Side-chain replacements in a nanobody directed at LolA

The target was LolA, the outer membrane lipoprotein carrier protein, from Bacteroidaceae. The site mixed nonpolar side chains with many acidic ones, so a binder had to cover greasy surface while accommodating nearby carboxylates. All structures were computed, and every change in binding reported here was predicted rather than measured.

Target sequence: MKHIYLICLFIAASVFTYAGEDNRAKAILDQTAKAYREAGGINILFEGTQRGTLLLKGECFYLECGGVKSWFDGETQWSYVEENEEVTVSNPSPEELQSINPYALINSYTTLFNYQYGNRHAIKGKQGNEVILTPRRKSDIKSIVLFISDNYQPLHITINLVNGQVQEFRIVSYKTHQPYAETTFHFNPKQYPDAEVIDMR

Starting nanobody: QVQLVESGGGLVQAGGSLRLSCTASGRTFLILRVAWFRQAPGKEREFLATVGFLLGTTYYMDSVKGRFTISRDKGKNTVYLQMDSLKPEDTAVYYCTALLGGMGFRYYWGQGTQVTVSS

Structure prediction before any mutation:
Amino acid sequence: MKHIYLICLFIAASVFTYAGEDNRAKAILDQTAKAYREAGGINILFEGTQRGTLLLKGECFYLECGGVKSWFDGETQWSYVEENEEVTVSNPSPEELQSINPYALINSYTTLFNYQYGNRHAIKGKQGNEVILTPRRKSDIKSIVLFISDNYQPLHITINLVNGQVQEFRIVSYKTHQPYAETTFHFNPKQYPDAEVIDMR
Amino acid sequence: QVQLVESGGGLVQAGGSLRLSCTASGRTFLILRVAWFRQAPGKEREFLATVGFLLGTTYYMDSVKGRFTISRDKGKNTVYLQMDSLKPEDTAVYYCTALLGGMGFRYYWGQGTQVTVSS
Repeated sequence: MKHIYLICLFIAASVFTYAGEDNRAKAILDQTAKAYREAGGINILFEGTQRGTLLLKGECFYLECGGVKSWFDGETQWSYVEENEEVTVSNPSPEELQSINPYALINSYTTLFNYQYGNRHAIKGKQGNEVILTPRRKSDIKSIVLFISDNYQPLHITINLVNGQVQEFRIVSYKTHQPYAETTFHFNPKQYPDAEVIDMR
Repeated sequence: QVQLVESGGGLVQAGGSLRLSCTASGRTFLILRVAWFRQAPGKEREFLATVGFLLGTTYYMDSVKGRFTISRDKGKNTVYLQMDSLKPEDTAVYYCTALLGGMGFRYYWGQGTQVTVSS
């Protein structure tokens, strides 16, 4: 009786360990989302496939990358291309926000992606875990690998495309509790008086 | 680098149909969104329709809703604009534009294709 019960419990524990890897990825992503909500304004410097600056607060962002400045105030997105002196104005879909802003992805990953735990390792002396996201629907994305530190900061993002190409973003600097005003996340036409406005709303 | 090429323009009678194509070529990249615009002589660029690449969500301006259909070719970097029930007022140069990931989230533009709708 007790011997058979212990064998059955051991088999059930093995099944829960396998399912616990998916639950571990979920716990890491949920804690990363929580840490984001508590971080106040965030200033990120990144490099890799592209180099840039990303300012974040709540749903809002400002991105400076590749000769483009982009603002999102929670409803409207402006993208200013310096070379052309053009600003595109749009109301981005949730799909577009998740593709542009990695924290939009982390806050709503269950809509578009399956998730599983990857490997534990260190990047530049910071311990952390990999979480692997795979699209639920056919996509040009094969997988997204997030390296999330033990204090729940995403420090490395790898996007693997079905065509074999890889996009990589390494976080160089991550600063929290930045006191950004609402105007930080809004296009100011007085600063770009010659910009041609291309409205896609 | 990245090139967008429109094709399928031409002359058509009012009430007719045309299918425009937009093909992205060059370096491998992630397309996030494609939109169609048009510009008639002496007018500003007019936004017509857009499609997001992850979910396939579409949006149409009222001036073309029900007459124009945007679609993408599965597994290719090609987007189509099917234009039905064409009117002389649809005469313009038609442009595609694409939002590419990993490129600073900017829109890239094609050279345009002429559509002429005769009465």

Numbering ran sequentially along each chain, not by an antibody scheme. Replacements were made in the binder's template, meaning the best design so far.

Design 1. Introduced into the template, Y59->F produced no net change in predicted binding. This CDR2 tyrosine had only grazed target R201, and phenylalanine made no lasting contact. The hydroxyl apparently contributed little.

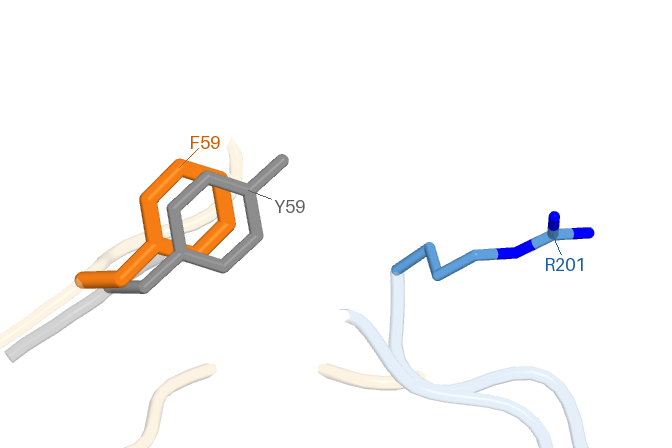
Y59->F beside target R201, with the old side chain gray, the new one orange and target residues blue. Throughout, dashed lines are the polar contacts of just the one model drawn; the text counts only contacts that most of the models share.

Design 2. Carrying F53->H, the modelled complex appeared about as stable as the template's. CDR2 lost a backbone hydrogen bond to target E95, and the histidine just brushed target D140. Binder F105 gained packing on target E96, perhaps in compensation.

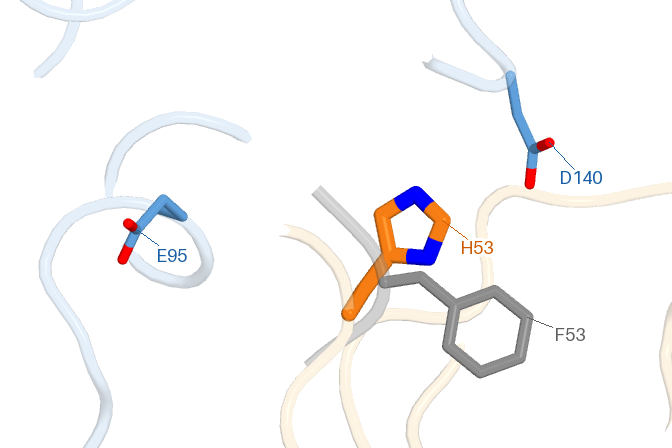
F53->H with target E95 and D140.

Design 3. With R33->F + L54->I in the binder, predicted affinity fell sharply. In CDR1, phenylalanine still lay against target E96 but could not form arginine's salt bridge. In CDR2, isoleucine kept the contacts with target E95 but lost target L112. The framework also gave up some contacts. Leaving the E96 carboxylate unpaired was a plausible cost, though neither replacement was tested alone.

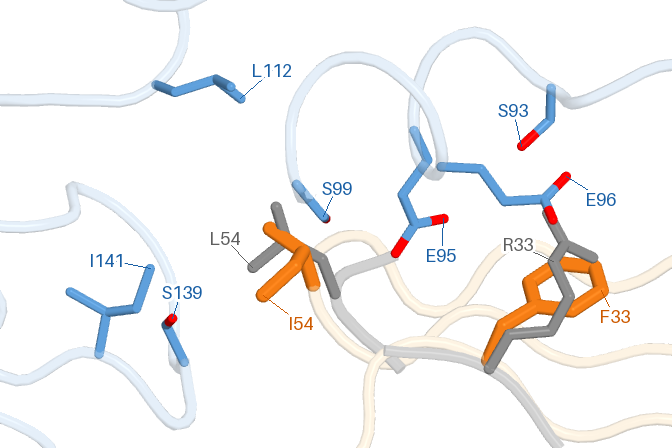
R33->F + L54->I near target E95, E96 and L112.

Design 4. Of the template and the R106->L variant, the template was the better predicted binder. The CDR3 arginine had rested on target V68 and V81 while pairing with E83. Leucine packed on target L63, C65 and V68, but the pose shifted and the bridge from binder R45 to target E196 broke. Nonpolar contact seemed a poor substitute for a long side chain ending in a charge.

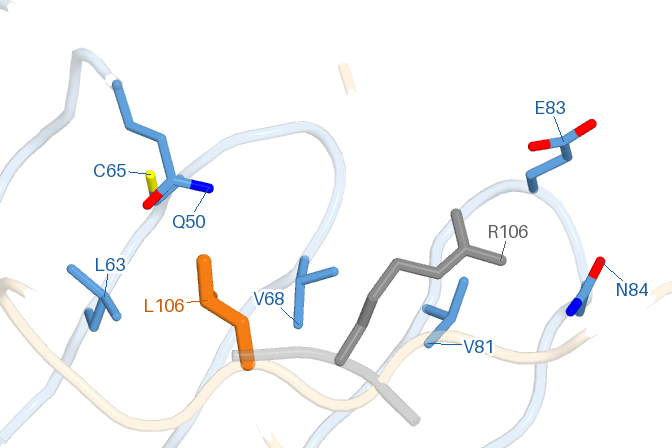
R106->L among target L63, C65, V68, V81 and E83.

Design 5. With G104->A, the complex was expected to be about as stable as before. The CDR3 alanine packed on target C65 and hydrogen-bonded through its backbone to Q50, both only grazed by glycine. Binder G102 lost its own bond to Q50 and binder L99 left target E96, suggesting an even trade.

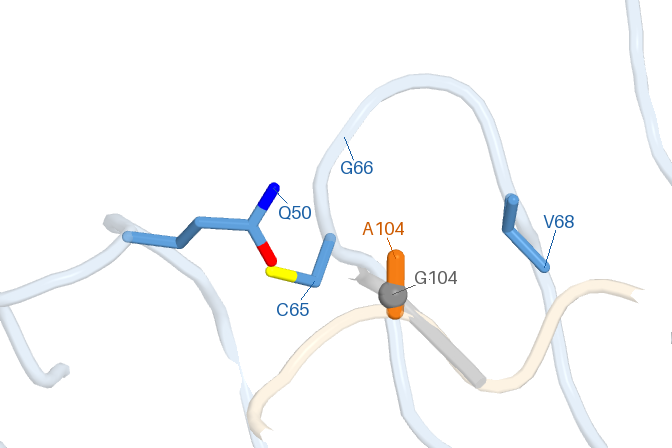
G104->A with target Q50, C65 and V68.

Design 6. L54->E produced a gain in predicted binding and became the template. Leucine had packed on target E95 and L112 and made a backbone hydrogen bond to E95. Glutamate kept only the E95 packing, placing like charges together, and the bridge from binder R72 to target D140 disappeared. Binder F29 gained packing on target L161 and Q167, but the local contacts did not explain the improvement.

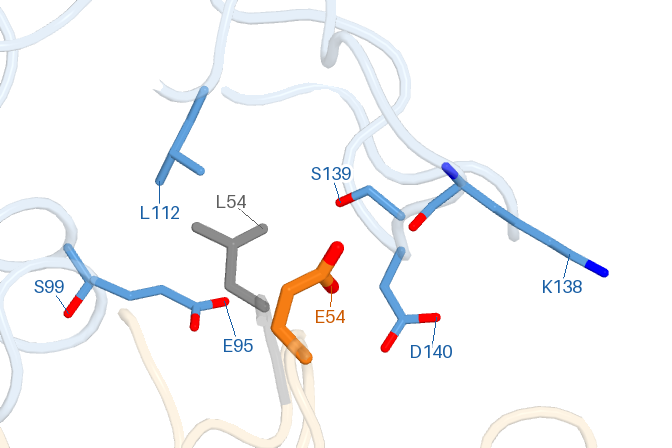
L54->E near target E95, L112 and D140.

Design 7. Carrying M103->I + F105->G, the modelled complex appeared more stable, and both CDR3 replacements were carried forward. Methionine had made no steady contact, whereas isoleucine packed on target F46, L63 and F169, a nonpolar cluster suited to it. Glycine gave up the phenylalanine's packing on target Q77, E96 and I100, and binder K74 gained a salt bridge to target D140. Removing the ring may have let the loop seat I103, but the two effects were not separated.

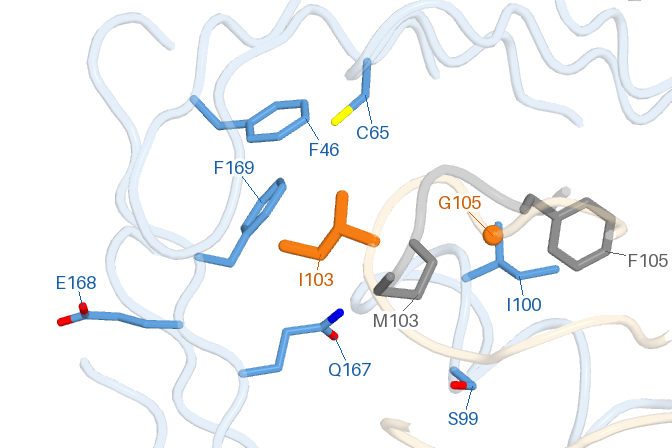
M103->I + F105->G with target F46, I100 and F169.

Design 8. When G104->F + Y107->N entered CDR3, predicted affinity dropped steeply. Glycine's backbone had bonded to that of target I100; phenylalanine instead occupied target F46, L63, C65 and F169, largely the patch used by binder I103. Asparagine hydrogen-bonded to target T88 but lost tyrosine's packing on M200. The pose moved and CDR1 shed several contacts. Crowding at 104, the lost ring at 107, or both could have been responsible.

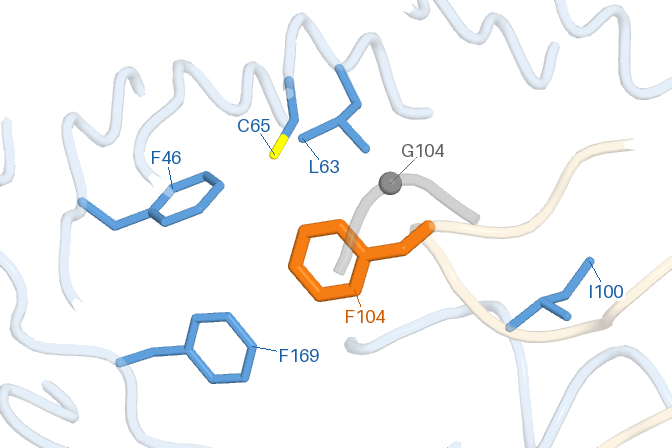
G104->F among target F46, L63, C65, I100 and F169.

Design 9. Between the template and the R106->S variant, the prediction favored the template. Serine retained target V68 but reached neither V81 nor E83, and binder I103 slipped off target F46 and L63. Like leucine earlier, serine removed the salt bridge, supporting the inference that arginine's charge and reach mattered.

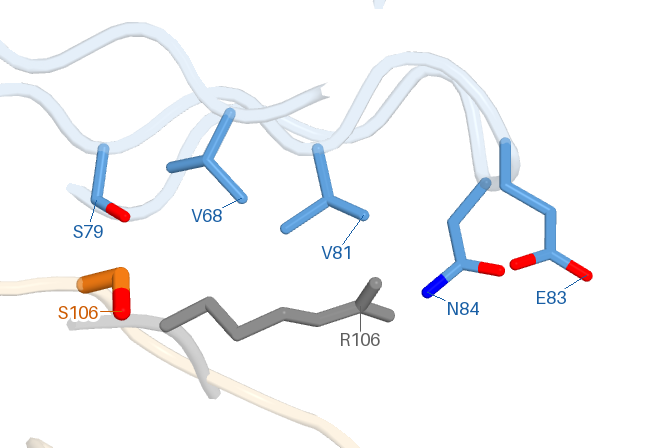
R106->S with target V68, V81 and E83.

Design 10. With G101->L + G102->S in CDR3, computed stability stayed about the same. Leucine packed on target S99 and L161, where glycine had scarcely touched S99. Serine lost the backbone hydrogen bond from position 102 to S99, and binder I103 lost target F46. Gains and losses apparently cancelled.

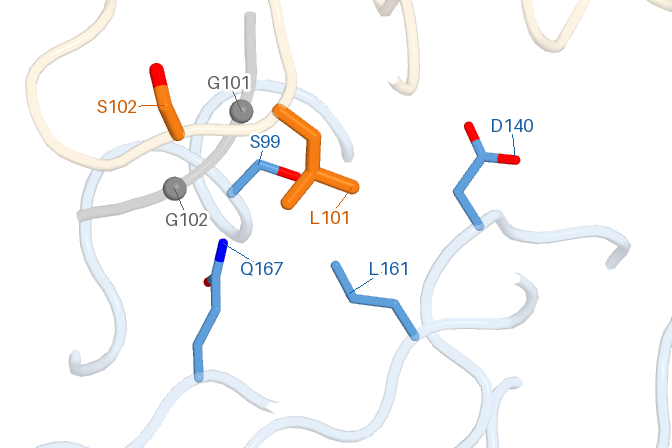
G101->L + G102->S near target S99, L161 and Q167.

Design 11. Introduced into the current template, Y59->F again left predicted binding essentially unchanged. Tyrosine now packed on target R201, and phenylalanine did likewise, so the ring seemed sufficient for that contact.

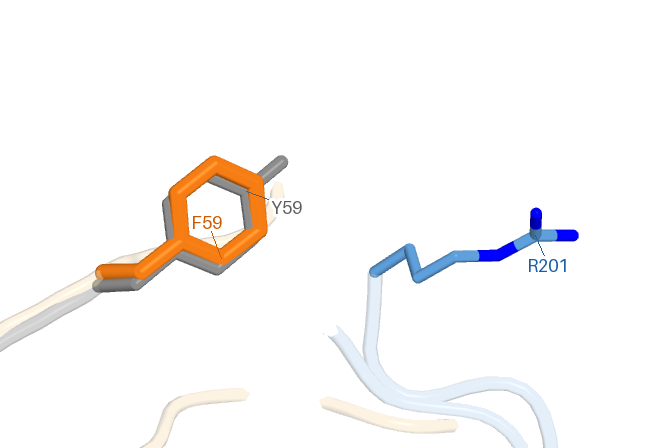
Y59->F against target R201.

Design 12. Carrying I103->F, the complex appeared as stable as the template's in the prediction. The ring kept target F46 and F169 and exchanged L63 for Q50, C65 and P102, while binder G102 lost its bond to target S99. The patch seemed to accept either hydrophobic shape without rewarding extra size. I103 stayed.

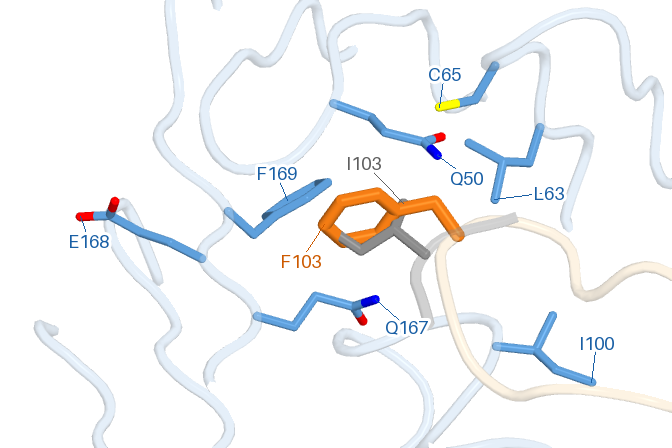
I103->F with target Q50, L63, C65 and F169.

Design 13. With F29->K in CDR1, predicted affinity fell a long way. Phenylalanine had lightly touched target N163, Q165 and Q167. Lysine packed on N163 and bonded to it through the backbone, but binder T28, L30 and L32 lost their contacts with target Q165, D140 and S99, respectively. The ring may have helped position the whole loop.

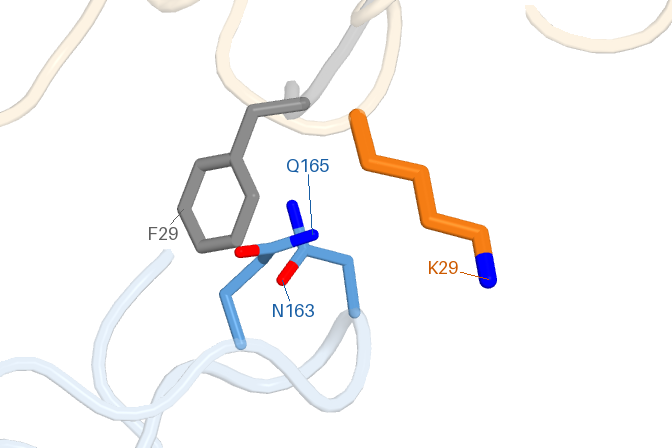
F29->K near target N163 and Q165, with the old binder laid onto the new pose.

Design 14. Of the template and the L32->Y + E54->K variant, the template was by far the better predicted binder. CDR1 L32 had packed on target E96 and S99, and E54 had lain near target D140. Lysine might have seemed a natural partner for that acid, but the variant could not be placed reliably, so its contacts were unknown and neither replacement could be singled out.

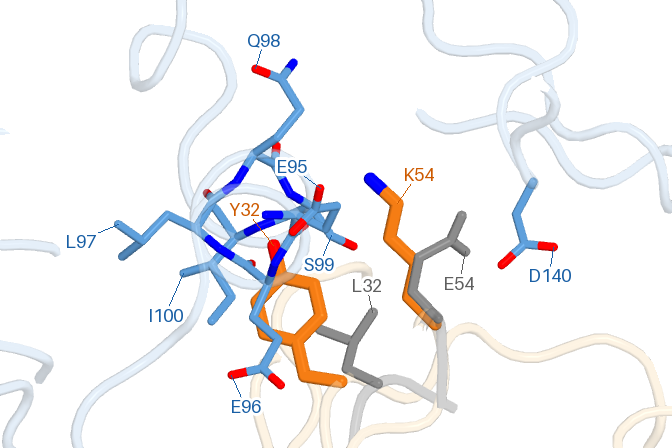
L32->Y + E54->K near target E96, S99 and D140, with the variant laid onto the earlier design's pose.

Design 15. With F29->Y, the complex was expected to be as stable as before. Tyrosine went beyond phenylalanine's light contacts, packing on target T49, L161, Q165 and Q167 and making a backbone hydrogen bond to N163. Set against the lysine result, this suggested that an aromatic ring mattered and the hydroxyl was optional. F29 stayed.

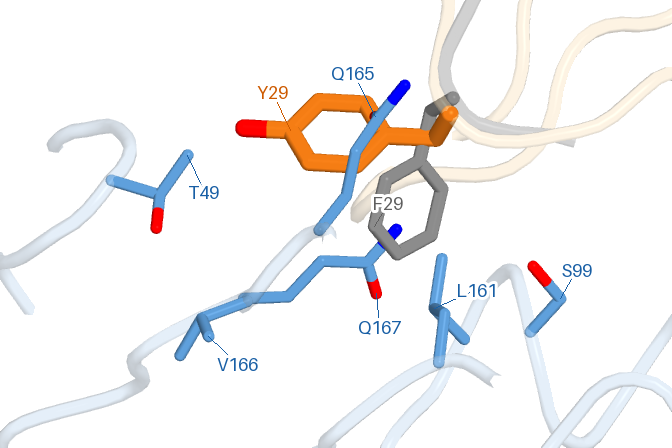
F29->Y with target T49, L161, Q165 and Q167.

Design 16. Introduced into the template, T28->I produced a gain in predicted binding and was kept. Both residues made the same backbone hydrogen bond to target Q165, but neighboring binder F29 now packed on target I159 and V166. The benefit was probably indirect, through the seating of CDR1.

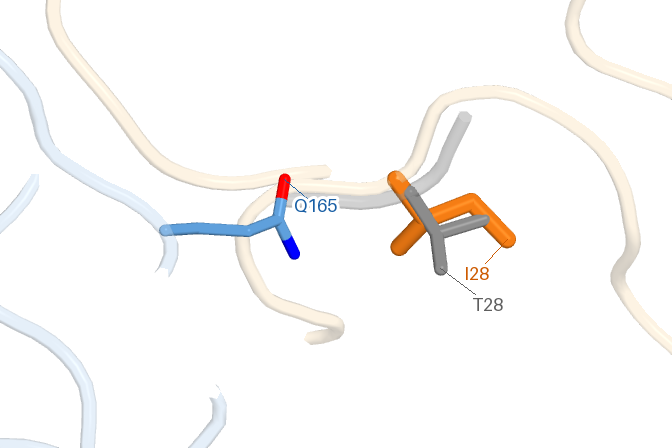
T28->I beside target Q165.

The best design overall carried T28->I + L54->E + M103->I + F105->G. It was predicted to bind far better than the starting nanobody, with a confidently modelled interface.

Final nanobody: QVQLVESGGGLVQAGGSLRLSCTASGRIFLILRVAWFRQAPGKEREFLATVGFELGTTYYMDSVKGRFTISRDKGKNTVYLQMDSLKPEDTAVYYCTALLGGIGGRYYWGQGTQVTVSS

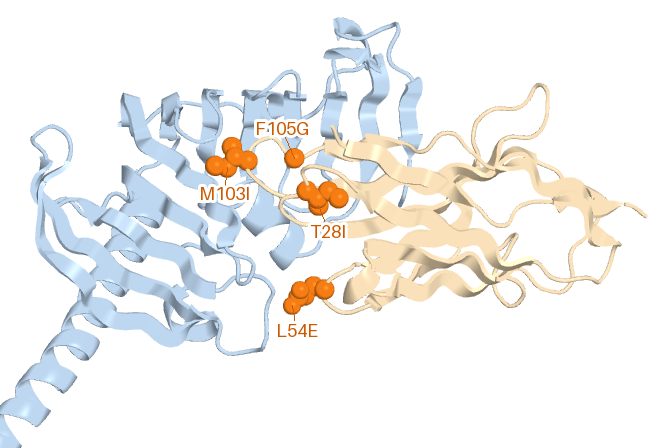
The final complex, with the target pale blue, the binder pale orange and side chains that differ from the start as orange spheres.

For this target, the predictions favor a binder that covers two nonpolar patches: isoleucine or phenylalanine at 103 against target F46 and F169, and an aromatic ring at 29, supported by I28, near target I159, L161 and V166. They favor arginine at 106, lying across target V68 and V81 to reach E83. The best model also paired binder R33 with target E96, R45 with E86 and E196, and K74 with D140, while binder F37, F47, Y107 and W109 covered target I198 and M200. Glutamate at 54 was preferred to leucine for unexplained reasons, and glycine at 105 was favored together with I103. The predictions argue against lysine at 29, leucine or serine at 106, and the pairs R33->F + L54->I, G104->F + Y107->N and L32->Y + E54->K. Added packing is worth seeking only where it leaves the existing loop contacts and salt bridges in place.